Substitutions in a nanobody modelled against a HigA antidote protein

Target, a HigA-family addiction module antidote protein from Bacteroidota: MSTYKVIGNDGRELRPAFPTHPGEVLEMELEARELKKSSFAMDLRMYPSHFSDILKGRRGISAAIALKLEKALGIDAAFWLRMQMDYDLAIERQKLVEA

Starting binder, a nanobody numbered sequentially along its chain: EVQLVESGGGLVQAGGSLRLSCAASGFLSNRYTNYWYRQAPGKEREWVAAITPAGYTMYADSVKGRFTISRDNSKNTVYLQMNSLKPEDTAVYYCNVREMSLGRPSSAYWGQGTQVTVSS

Predicted starting complex, target first:
């Protein structure tokens, strides 16, 4: 695996064994805020199946979706995009190791 | 409306530590994402760290490994523990909260800032 530094909450280097998709973080945020997935998707003007794909990691968070999440959750669009970028890079780096 | 008051800034030598606090007048629990920003003289304000209602934390690359954001909901207070401080960390540090905005315009609330000065 190509190495890159990811620094965790405690300031220590992390070497994730499995990539974390931003959809997992989004699901945790909905739970912490006591928001229903289907109602939230409708509030974003998004089909529930599309939103479910994001939560399950089958679909990425685009800039357009990140801006909707920024407005709705008060989490900067750049955060969502950075999480998506980190996930995408981790996946691609894992492919290089497995090749 | 949320009022935010930062504290804990000051003068410290390079390599030292400071802990900033951001006390809120309102409850910070499941409605707000908490941010720290900083602004050095003559520079644009930059993001430093964030903590979400779920407890997920993120950091700017320039502070990763040195700064830790945390929240104590019982005190309506967010903290920024700053270790291994460098002169380039010198800035006014601002606490910010972002409110959930479904069905109305979003709001951001800012504190007045606290000065951090790191001497060599």
């Amino acid at each position: 695996m190509s190495t890159y530094k990811v620094i965790g909450n405690d300031g220590r280097e992390l070497r994730p064994a499995f990539p974390t998709h931003p959809g997992e973080v989004l699901e945790m945020e909905l739970e912490a805020r006591e928001l229903k997935k289907s109602s939230f998707a409708m509030d974003l003007r998004m089909y529930p199946s599309h939103f479910s794909d994001i939560l399950k990691g089958r679909r990425g968070i685009s800039a357009a979706i990140a801006l909707k999440l920024e407005k709705a959750l008060g989490i900067d669009a750049a955060f969502w995009l950075r999480m998506q970028m980190d996930y995408d890079l981790a996946i691609e780096r894992q492919k290089l190791v497995e090749a | 409306e949320v009022q935010l008051v930062e504290s804990g800034g000051g003068l410290v030598q390079a390599g030292g530590s400071l802990r900033l606090s951001c006390a809120a007048s309102g409850f910070l629990s499941n409605r707000y994402t908490n941010y720290w920003y900083r602004q050095a003289p003559g520079k644009e304000r930059e993001w430093v760290a964030a903590i979400t209602p779920a407890g997920y934390t993120m950091y700017a690359d320039s502070v990763k490994g040195r700064f830790t954001i945390s929240r104590d909901n019982s005190k309506n207070t967010v903290y920024l523990q700053m270790n291994s401080l460098k002169p380039e960390d010198t800035a006014v540090y601002y606490c910010n909260v972002r409110e959930m905005s479904l069905g109305r315009p979003s709001s951001a609330y800012w504190g007045q800032g606290t000065q951090v000065t790191v001497s060599s």

The site combined helical target residues, including Val25, Met28, Glu29, Arg33, Phe79, Arg82 and Met83, with a loop running from Gly74 to Asp76. At the start, the binder's CDR1 and CDR3 met this loop, CDR2 lay against the helices, and framework residues Trp47 and Asp61 reached the target's Phe79 and Arg82, respectively. All structures and outcomes were computational predictions, with nothing measured. Each variant was built on the running best and compared with it.

The A54K/E99W variant was predicted to engage the target far less strongly than the starting design did. In CDR2, Ala54 had nestled against the target's Met28 and Glu29, with a backbone hydrogen bond to the latter, while Glu99 in CDR3 only grazed Gly74. Either larger side chain might have crowded the interface, but the variant could not be placed reliably enough to tell.

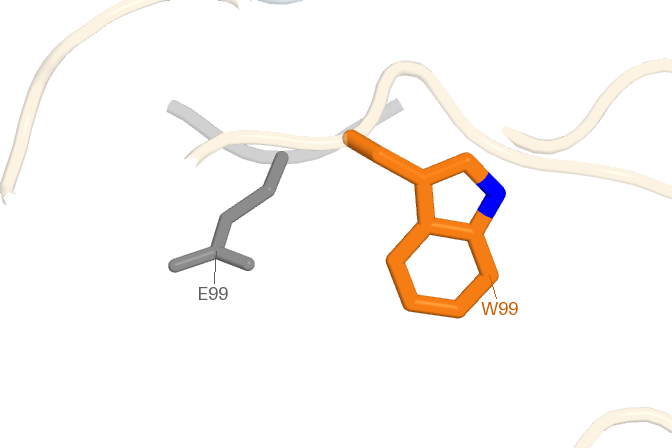
E99W laid onto the earlier pose, with the old side chain gray and the new one orange; target residues, blue in these close-ups, are too distant to be drawn here. Dashes in these pictures mark polar contacts in a single prediction; the text goes by what most predictions agree on, which may be fewer bonds.

Checked in silico, T33V/Y35F looked like a large downgrade, with no dependable binding mode. Each substitution removed a CDR1 hydroxyl. Thr33 had only brushed the target, but Tyr35 had hydrogen-bonded to the backbone of its Gly74 and Asp76 while resting on Asp76 and Phe79. Phenylalanine keeps the ring but cannot make those bonds, a plausible source of the loss.

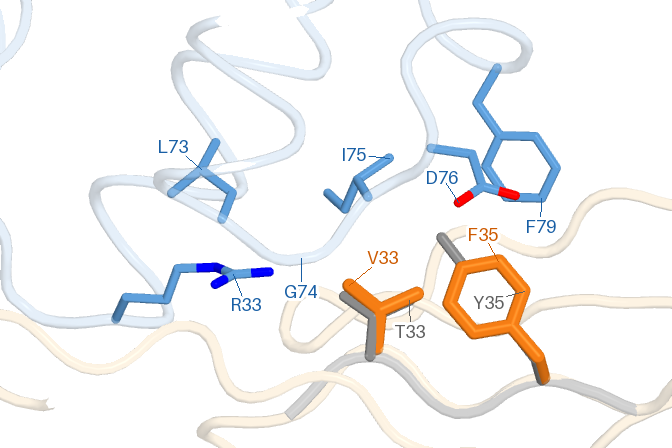
Y35F and T33V laid onto the earlier pose, near target Arg33, Gly74, Asp76 and Phe79.

With P53S/L102R, predicted binding went up. In CDR2, Ser53 kept proline's contact with the target's Arg33 and added a backbone hydrogen bond to Glu29, possibly because serine has the amide hydrogen that proline lacks. In CDR3, Leu102 had touched the target's Ala72, whereas Arg102 found no stable partner. The binder also shifted, bringing its Asn30, Arg31 and Met100 onto the target's Ala32, Arg33 and Ala72, respectively. Both substitutions were carried forward.

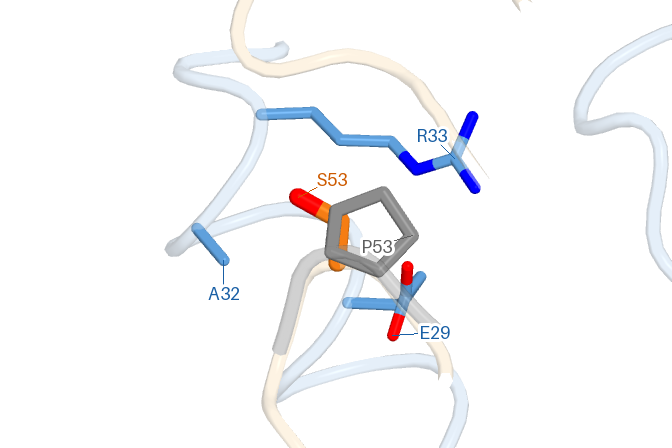
P53S beside target Glu29, Ala32 and Arg33.

The Y56G/R98A variant engaged the target far less strongly in the model than the running best did. Tyr56 in CDR2 had covered the target's hydrophobic Val25 and Met83, and Arg98 in CDR3 had formed a salt bridge with Asp76. Stripping both side chains left no credible placement, and their separate costs could not be resolved.

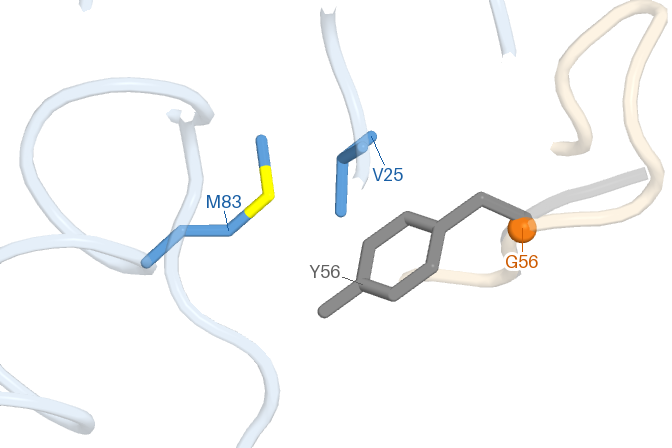
Y56G laid onto the earlier pose, with target Val25 and Met83.

R31I/S53E came out of the calculation as a large downgrade, its position on the target uncertain. Arg31 in CDR1 had hydrogen-bonded to the backbone of the target's Arg33 and leaned on Arg33 and Leu35. Isoleucine has no side-chain donor for such a bond. Glutamate in place of Ser53 would also have put a negative charge near the target's Glu29, so either substitution could have been responsible.

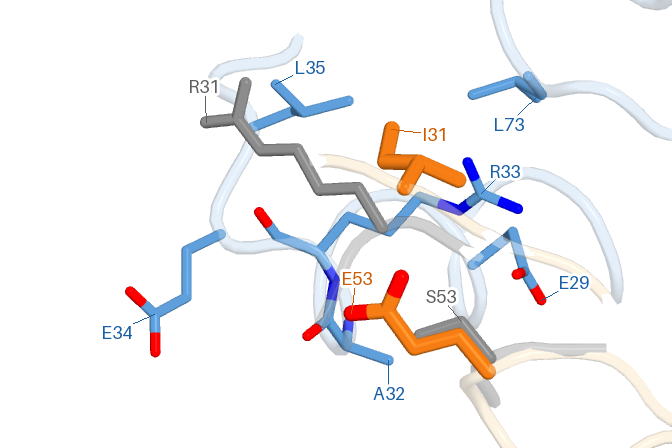
R31I and S53E laid onto the earlier pose, near target Glu29, Arg33 and Leu35.

For S53K/Y56I, predicted binding went down. Lys53 lay against the target's Ala32 and Arg33 but lacked serine's backbone hydrogen bond to Glu29. Ile56 kept Val25 and no longer reached Met83, and the binder's Asn30 lost its bond to Ala32. Position 53 thus seemed to have little use for a long charged side chain, although the shorter residue at 56 could also explain the drop.

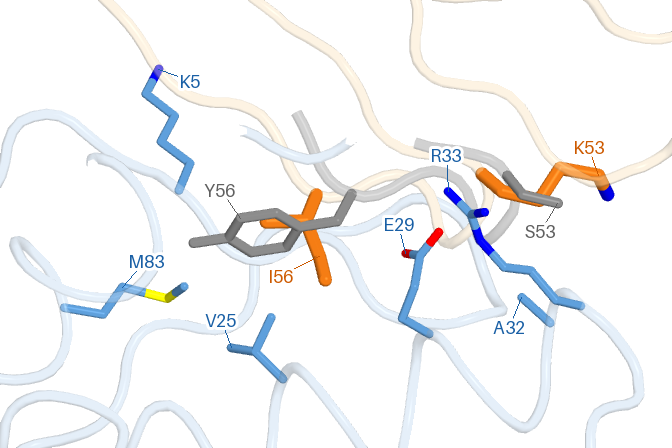
Y56I and S53K with target Val25, Glu29, Ala32, Arg33 and Met83.

The Y32N/M100A variant was predicted to engage the target more strongly than the running best did. In CDR1, Asn32 skimmed the target's Arg33 much as tyrosine had. In CDR3, Met100 had rested on Ala72, and Ala100 rested on Leu73 instead, while the binder's Asn30 lost its packing against Arg33. Smaller side chains may have let the loops settle, but the contacts did not clearly explain the gain. Both substitutions were kept.

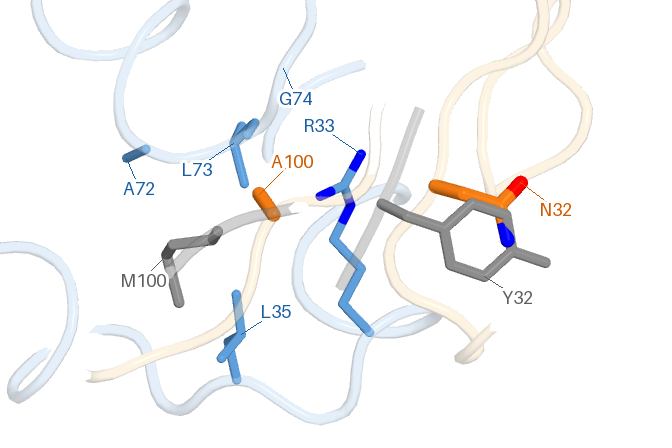
M100A and Y32N near target Arg33, Ala72 and Leu73.

In silico, Y35N/Y56V looked like a downgrade. Asn35 held none of tyrosine's contacts with the target's Gly74, Asp76 and Phe79, probably because its polar group sits on too short a side chain. Val56 retained Val25 but gave up Met83. The binder's Thr33 also came away from the target's Ile75.

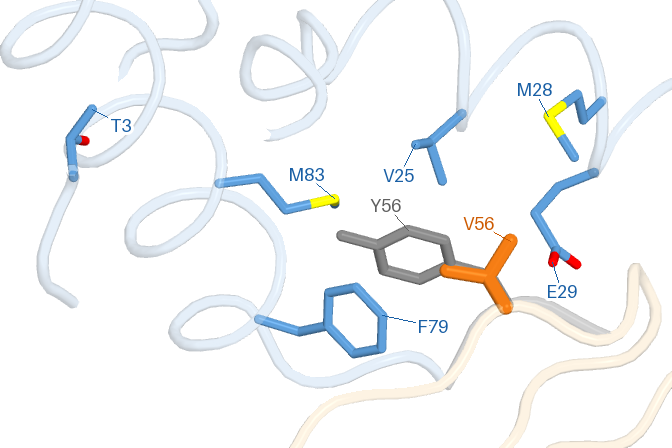
Y56V with target Val25, Met28, Phe79 and Met83.

Predicted binding fell with N30E/N32D. In CDR1, Glu30 lost the hydrogen bond that asparagine had made to the backbone of the target's Ala32, and Asp32 lost the faint contact with Arg33. An asparagine amide can donate to a backbone carbonyl, which a carboxylate cannot. A new salt bridge from the binder's Arg31 to the target's Glu34 apparently did not compensate.

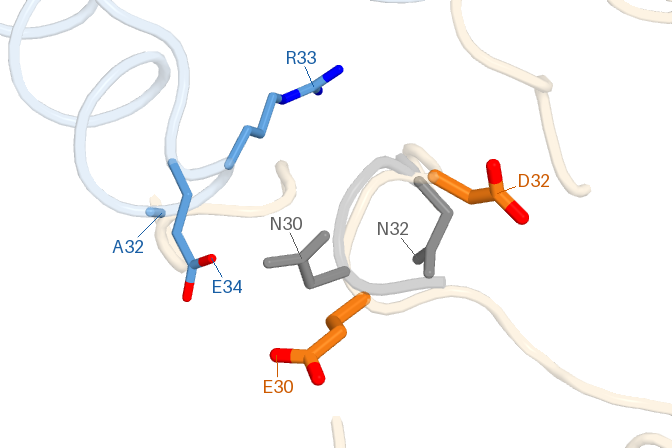
N30E and N32D beside target Ala32, Arg33 and Glu34.

The Y35H/S53E variant was modelled as engaging the target far less strongly than the running best did. His35 still touched the target's Phe79, but the shorter ring made neither of tyrosine's bonds to the Gly74 and Asp76 backbone. Glu53 stayed on Arg33 and lost the backbone bond to Glu29. The binder's Ala50 gained contact with Phe79, while its Thr33 lost a hydrogen bond to Arg33. Packing alone appeared to be a poor replacement for these polar anchors.

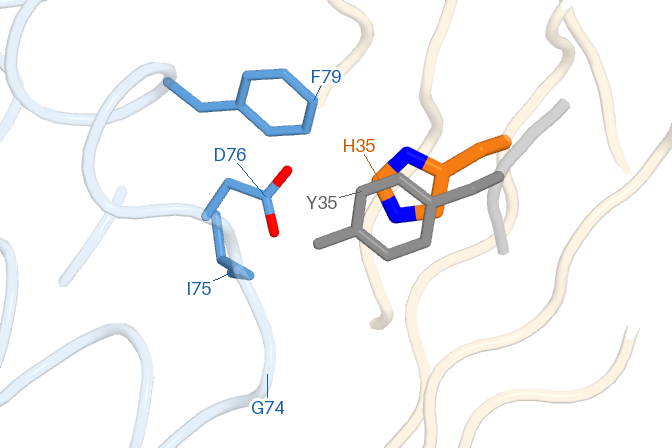
Y35H with target Gly74, Ile75, Asp76 and Phe79.

Y59Q/R98Y looked like a downgrade when computed. Position 59 in CDR2 barely reached the target's Arg82 as either tyrosine or glutamine. Tyr98 lay against Gly74, but its neutral ring could not replace arginine's salt bridge with Asp76. That lost charge pair was the likelier cause, despite new contacts from the binder's Ala50 to Phe79 and from Met58 to Arg82.

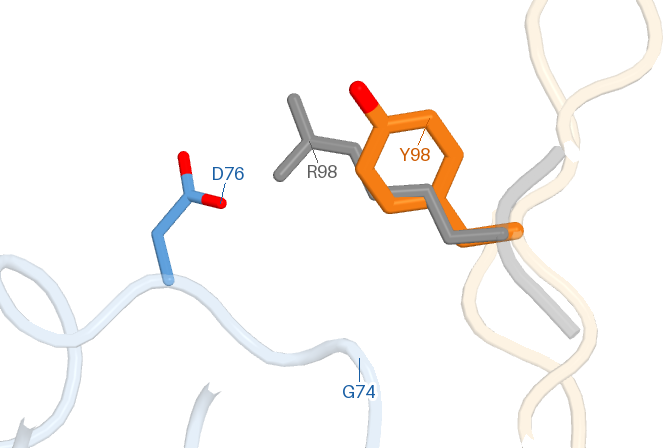
R98Y beside target Gly74 and Asp76.

With N30S/Y56A, expected binding went down. Ser30 did not keep asparagine's hydrogen bond to the target's Ala32 backbone, suggesting that polarity without the right reach was not enough. Ala56 only grazed Val25 and left Met83 altogether, giving up most of the hydrophobic contact that tyrosine had supplied.

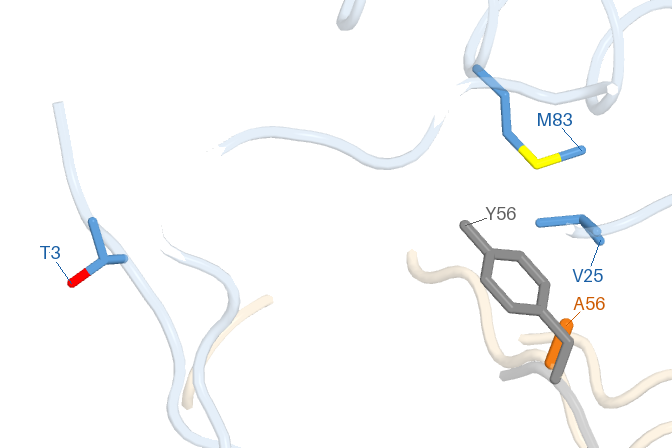
Y56A with target Thr3, Val25 and Met83.

The T52N/A100L variant was predicted to engage the target far less strongly than the running best did, and it settled into no trustworthy arrangement. Thr52 in CDR2 had both hydrogen-bonded to the target's Glu29 and touched Ile75, a dual role suited to its hydroxyl and methyl groups. Asparagine lacks that methyl, and leucine might have crowded Leu73 where Ala100 had fitted. Size alone was a doubtful explanation, since methionine had been accommodated at 100 earlier.

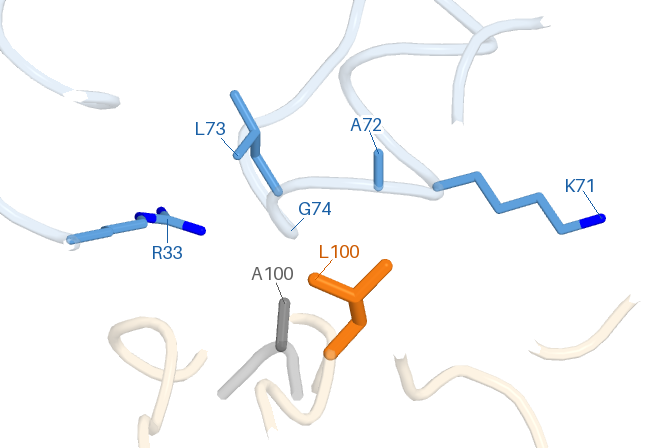
A100L near target Lys71, Ala72, Leu73 and Gly74.

Checked computationally, Y35K/Y59D looked like a downgrade. Lys35 formed a salt bridge with the target's Asp76 and touched Phe79, but lost tyrosine's hydrogen bonds to the loop backbone. Asp59 turned a marginal contact with Arg82 into a backbone hydrogen bond. The binder's Ala50, Ser53 and Met58 also gained contacts, while its Thr33 let go of the target's Arg33 and Ile75. Even a complementary charge seemed unable to stand in for Tyr35.

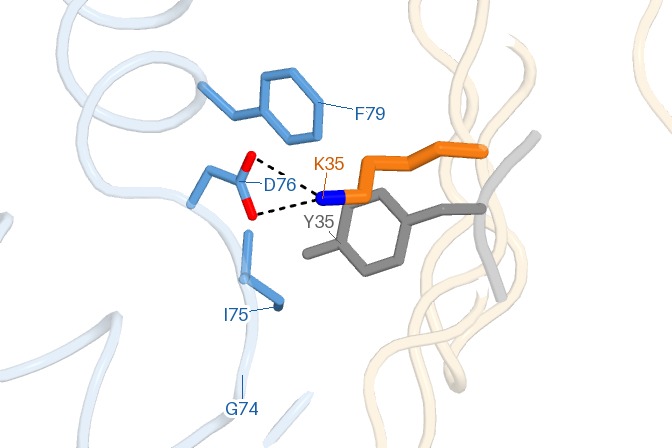
Y35K with target Gly74, Ile75, Asp76 and Phe79.

Predicted binding dropped sharply with R31K/Y56P. Lys31 kept the positive charge and still lay on the target's Arg33, but lost arginine's hydrogen bonds to that residue and its contact with Leu35. Pro56 touched Val25 and Met28 in place of Val25 and Met83, and the whole binder shifted. Arginine's shape may have mattered beyond its charge, though proline could equally have distorted CDR2.

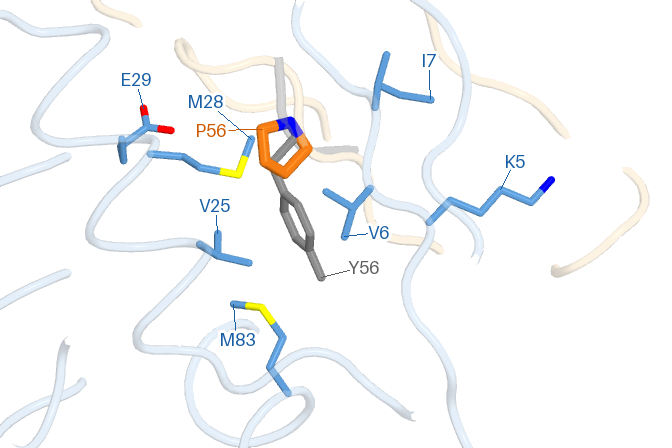
Y56P near target Val25, Met28, Glu29 and Met83.

The R102Y/G103Y variant engaged the target more strongly in the model than the running best did. By this stage, Arg102 in CDR3 had acquired a salt bridge with the target's Asp43, while Gly103 had no lasting contact. Tyr102 packed against Asp43 and hydrogen-bonded to its backbone, and Tyr103 added a hydrogen bond to the same residue. Together the tyrosines appeared to grip this spot better than the charge pair had, and both were carried forward.

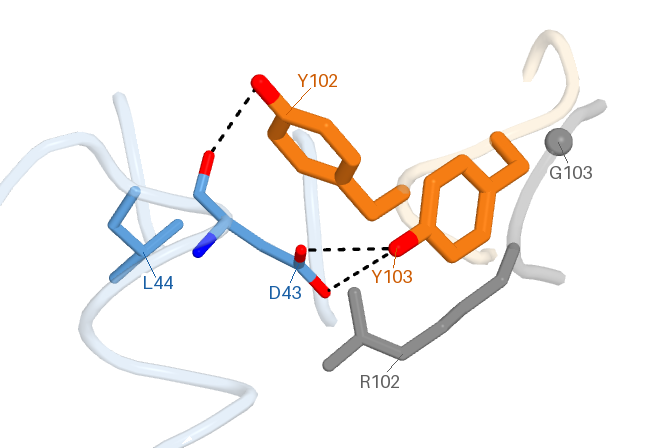
R102Y and G103Y with target Asp43 and Leu44, the old binder laid onto the new pose.

In silico, M58K/A100Y looked like a large downgrade, and no convincing complex emerged. Met58 in CDR2 had lain on the target's Phe79, a nonpolar surface that would poorly suit lysine's charge. Tyrosine at 100 would have put a bulky, rigid ring where alanine met Leu73. Either could have disrupted the fit.

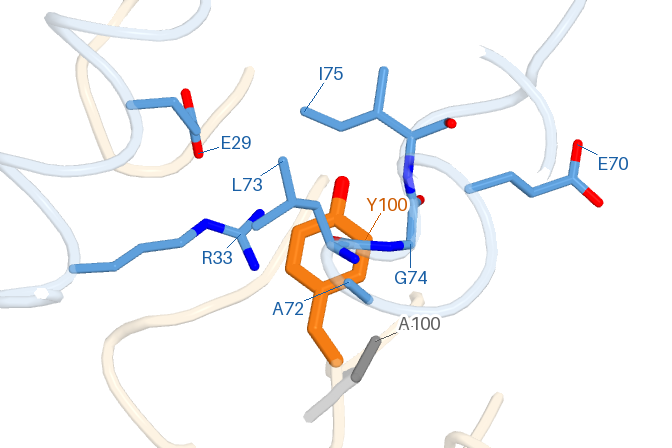
A100Y laid onto the earlier pose, near target Arg33, Ala72, Leu73 and Gly74.

For T33V/Y102R, predicted binding went down. The binder's Val33 touched the target's Gly74 and Ile75 but, lacking threonine's hydroxyl, lost the hydrogen bond to Arg33. Arg102 stayed against Asp43 and restored the salt bridge at the expense of tyrosine's bond to the backbone. The result fitted a preference for hydroxyl groups at both positions without separating the two.

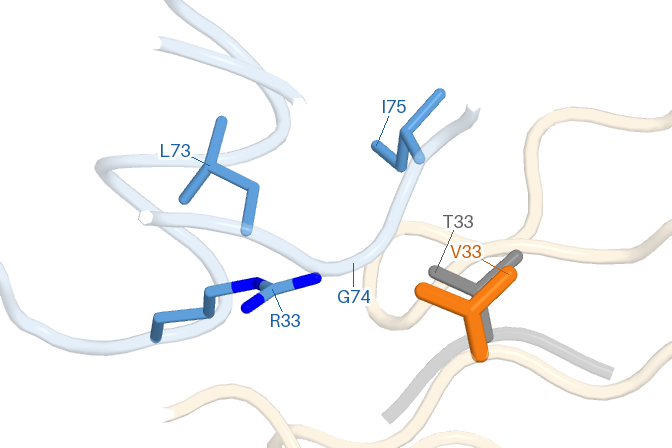
T33V with target Arg33, Leu73, Gly74 and Ile75.

The T52L/Y56I variant was predicted to engage the target less strongly than the running best did. Leu52 touched the target's Glu29 and Ile75 but could not make threonine's hydrogen bond to Glu29. Ile56 contacted Val6, Val25 and Met28 and lost Met83. The binder moved, and its framework Asp61 traded the salt bridge with Arg82 for a hydrogen bond to Thr3. Its Lys64 left the like-charged Arg82 for Lys5, and its Ser53 gained a bond to Arg33, but these changes apparently did not offset the losses.

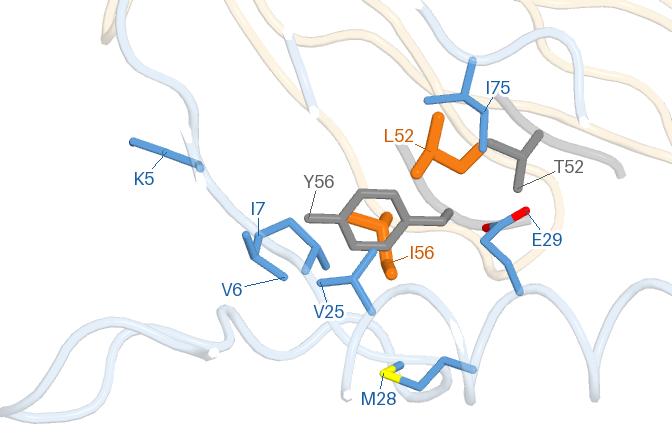
Y56I and T52L with target Val6, Val25, Met28, Glu29 and Ile75.

The best design overall carried Y32N/P53S/M100A/L102Y/G103Y relative to the start. It had a confidently modelled interface and was predicted to bind far better than the starting nanobody.

Final binder: EVQLVESGGGLVQAGGSLRLSCAASGFLSNRNTNYWYRQAPGKEREWVAAITSAGYTMYADSVKGRFTISRDNSKNTVYLQMNSLKPEDTAVYYCNVREASYYRPSSAYWGQGTQVTVSS

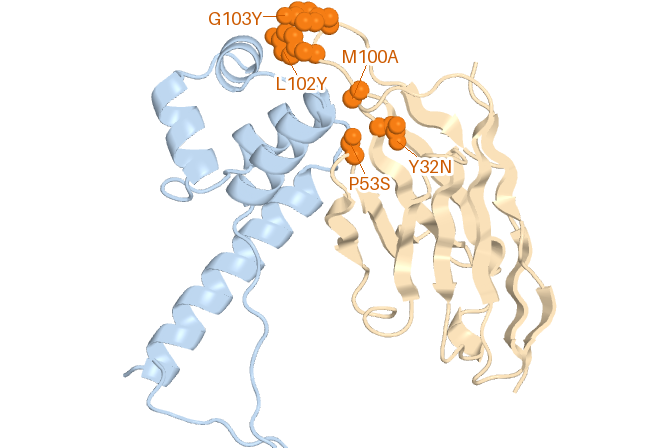
The final complex, with the target pale blue, the binder pale orange and the side chains that differ from the start as orange spheres.

Because substitutions came in pairs, preferences at single positions remained inferences. The predictions favored a binder with Tyr35, whose ring lay on the target's Phe79 while its hydroxyl reached the Gly74 and Asp76 backbone, and Tyr56, which spanned the target's Val25 and Met83. Every variant that replaced either tyrosine fared worse. Nonpolar Trp47 and Met58 completed the cover on the target's Phe79, and the binder's Arg98 and Asp61 supplied opposite charges for Asp76 and Arg82.

Around the target's Glu29, Ala32 and Arg33, the predictions favored compact residues at binder positions 52 to 54 (threonine, serine and alanine), with hydrogen bonding from Asn30, Arg31 and Thr33. In CDR3 they favored alanine at 100 against the target's Leu73, and tyrosines at 102 and 103 against Asp43. They disfavored long charged side chains at 53, 54 and 58, acidic residues at 30 and 32, leucine or tyrosine at 100, and the loss of the hydroxyl at 33, 35 or 52. Variants that gained a salt bridge while giving up hydrogen bonds to the target's backbone were consistently predicted to bind less well.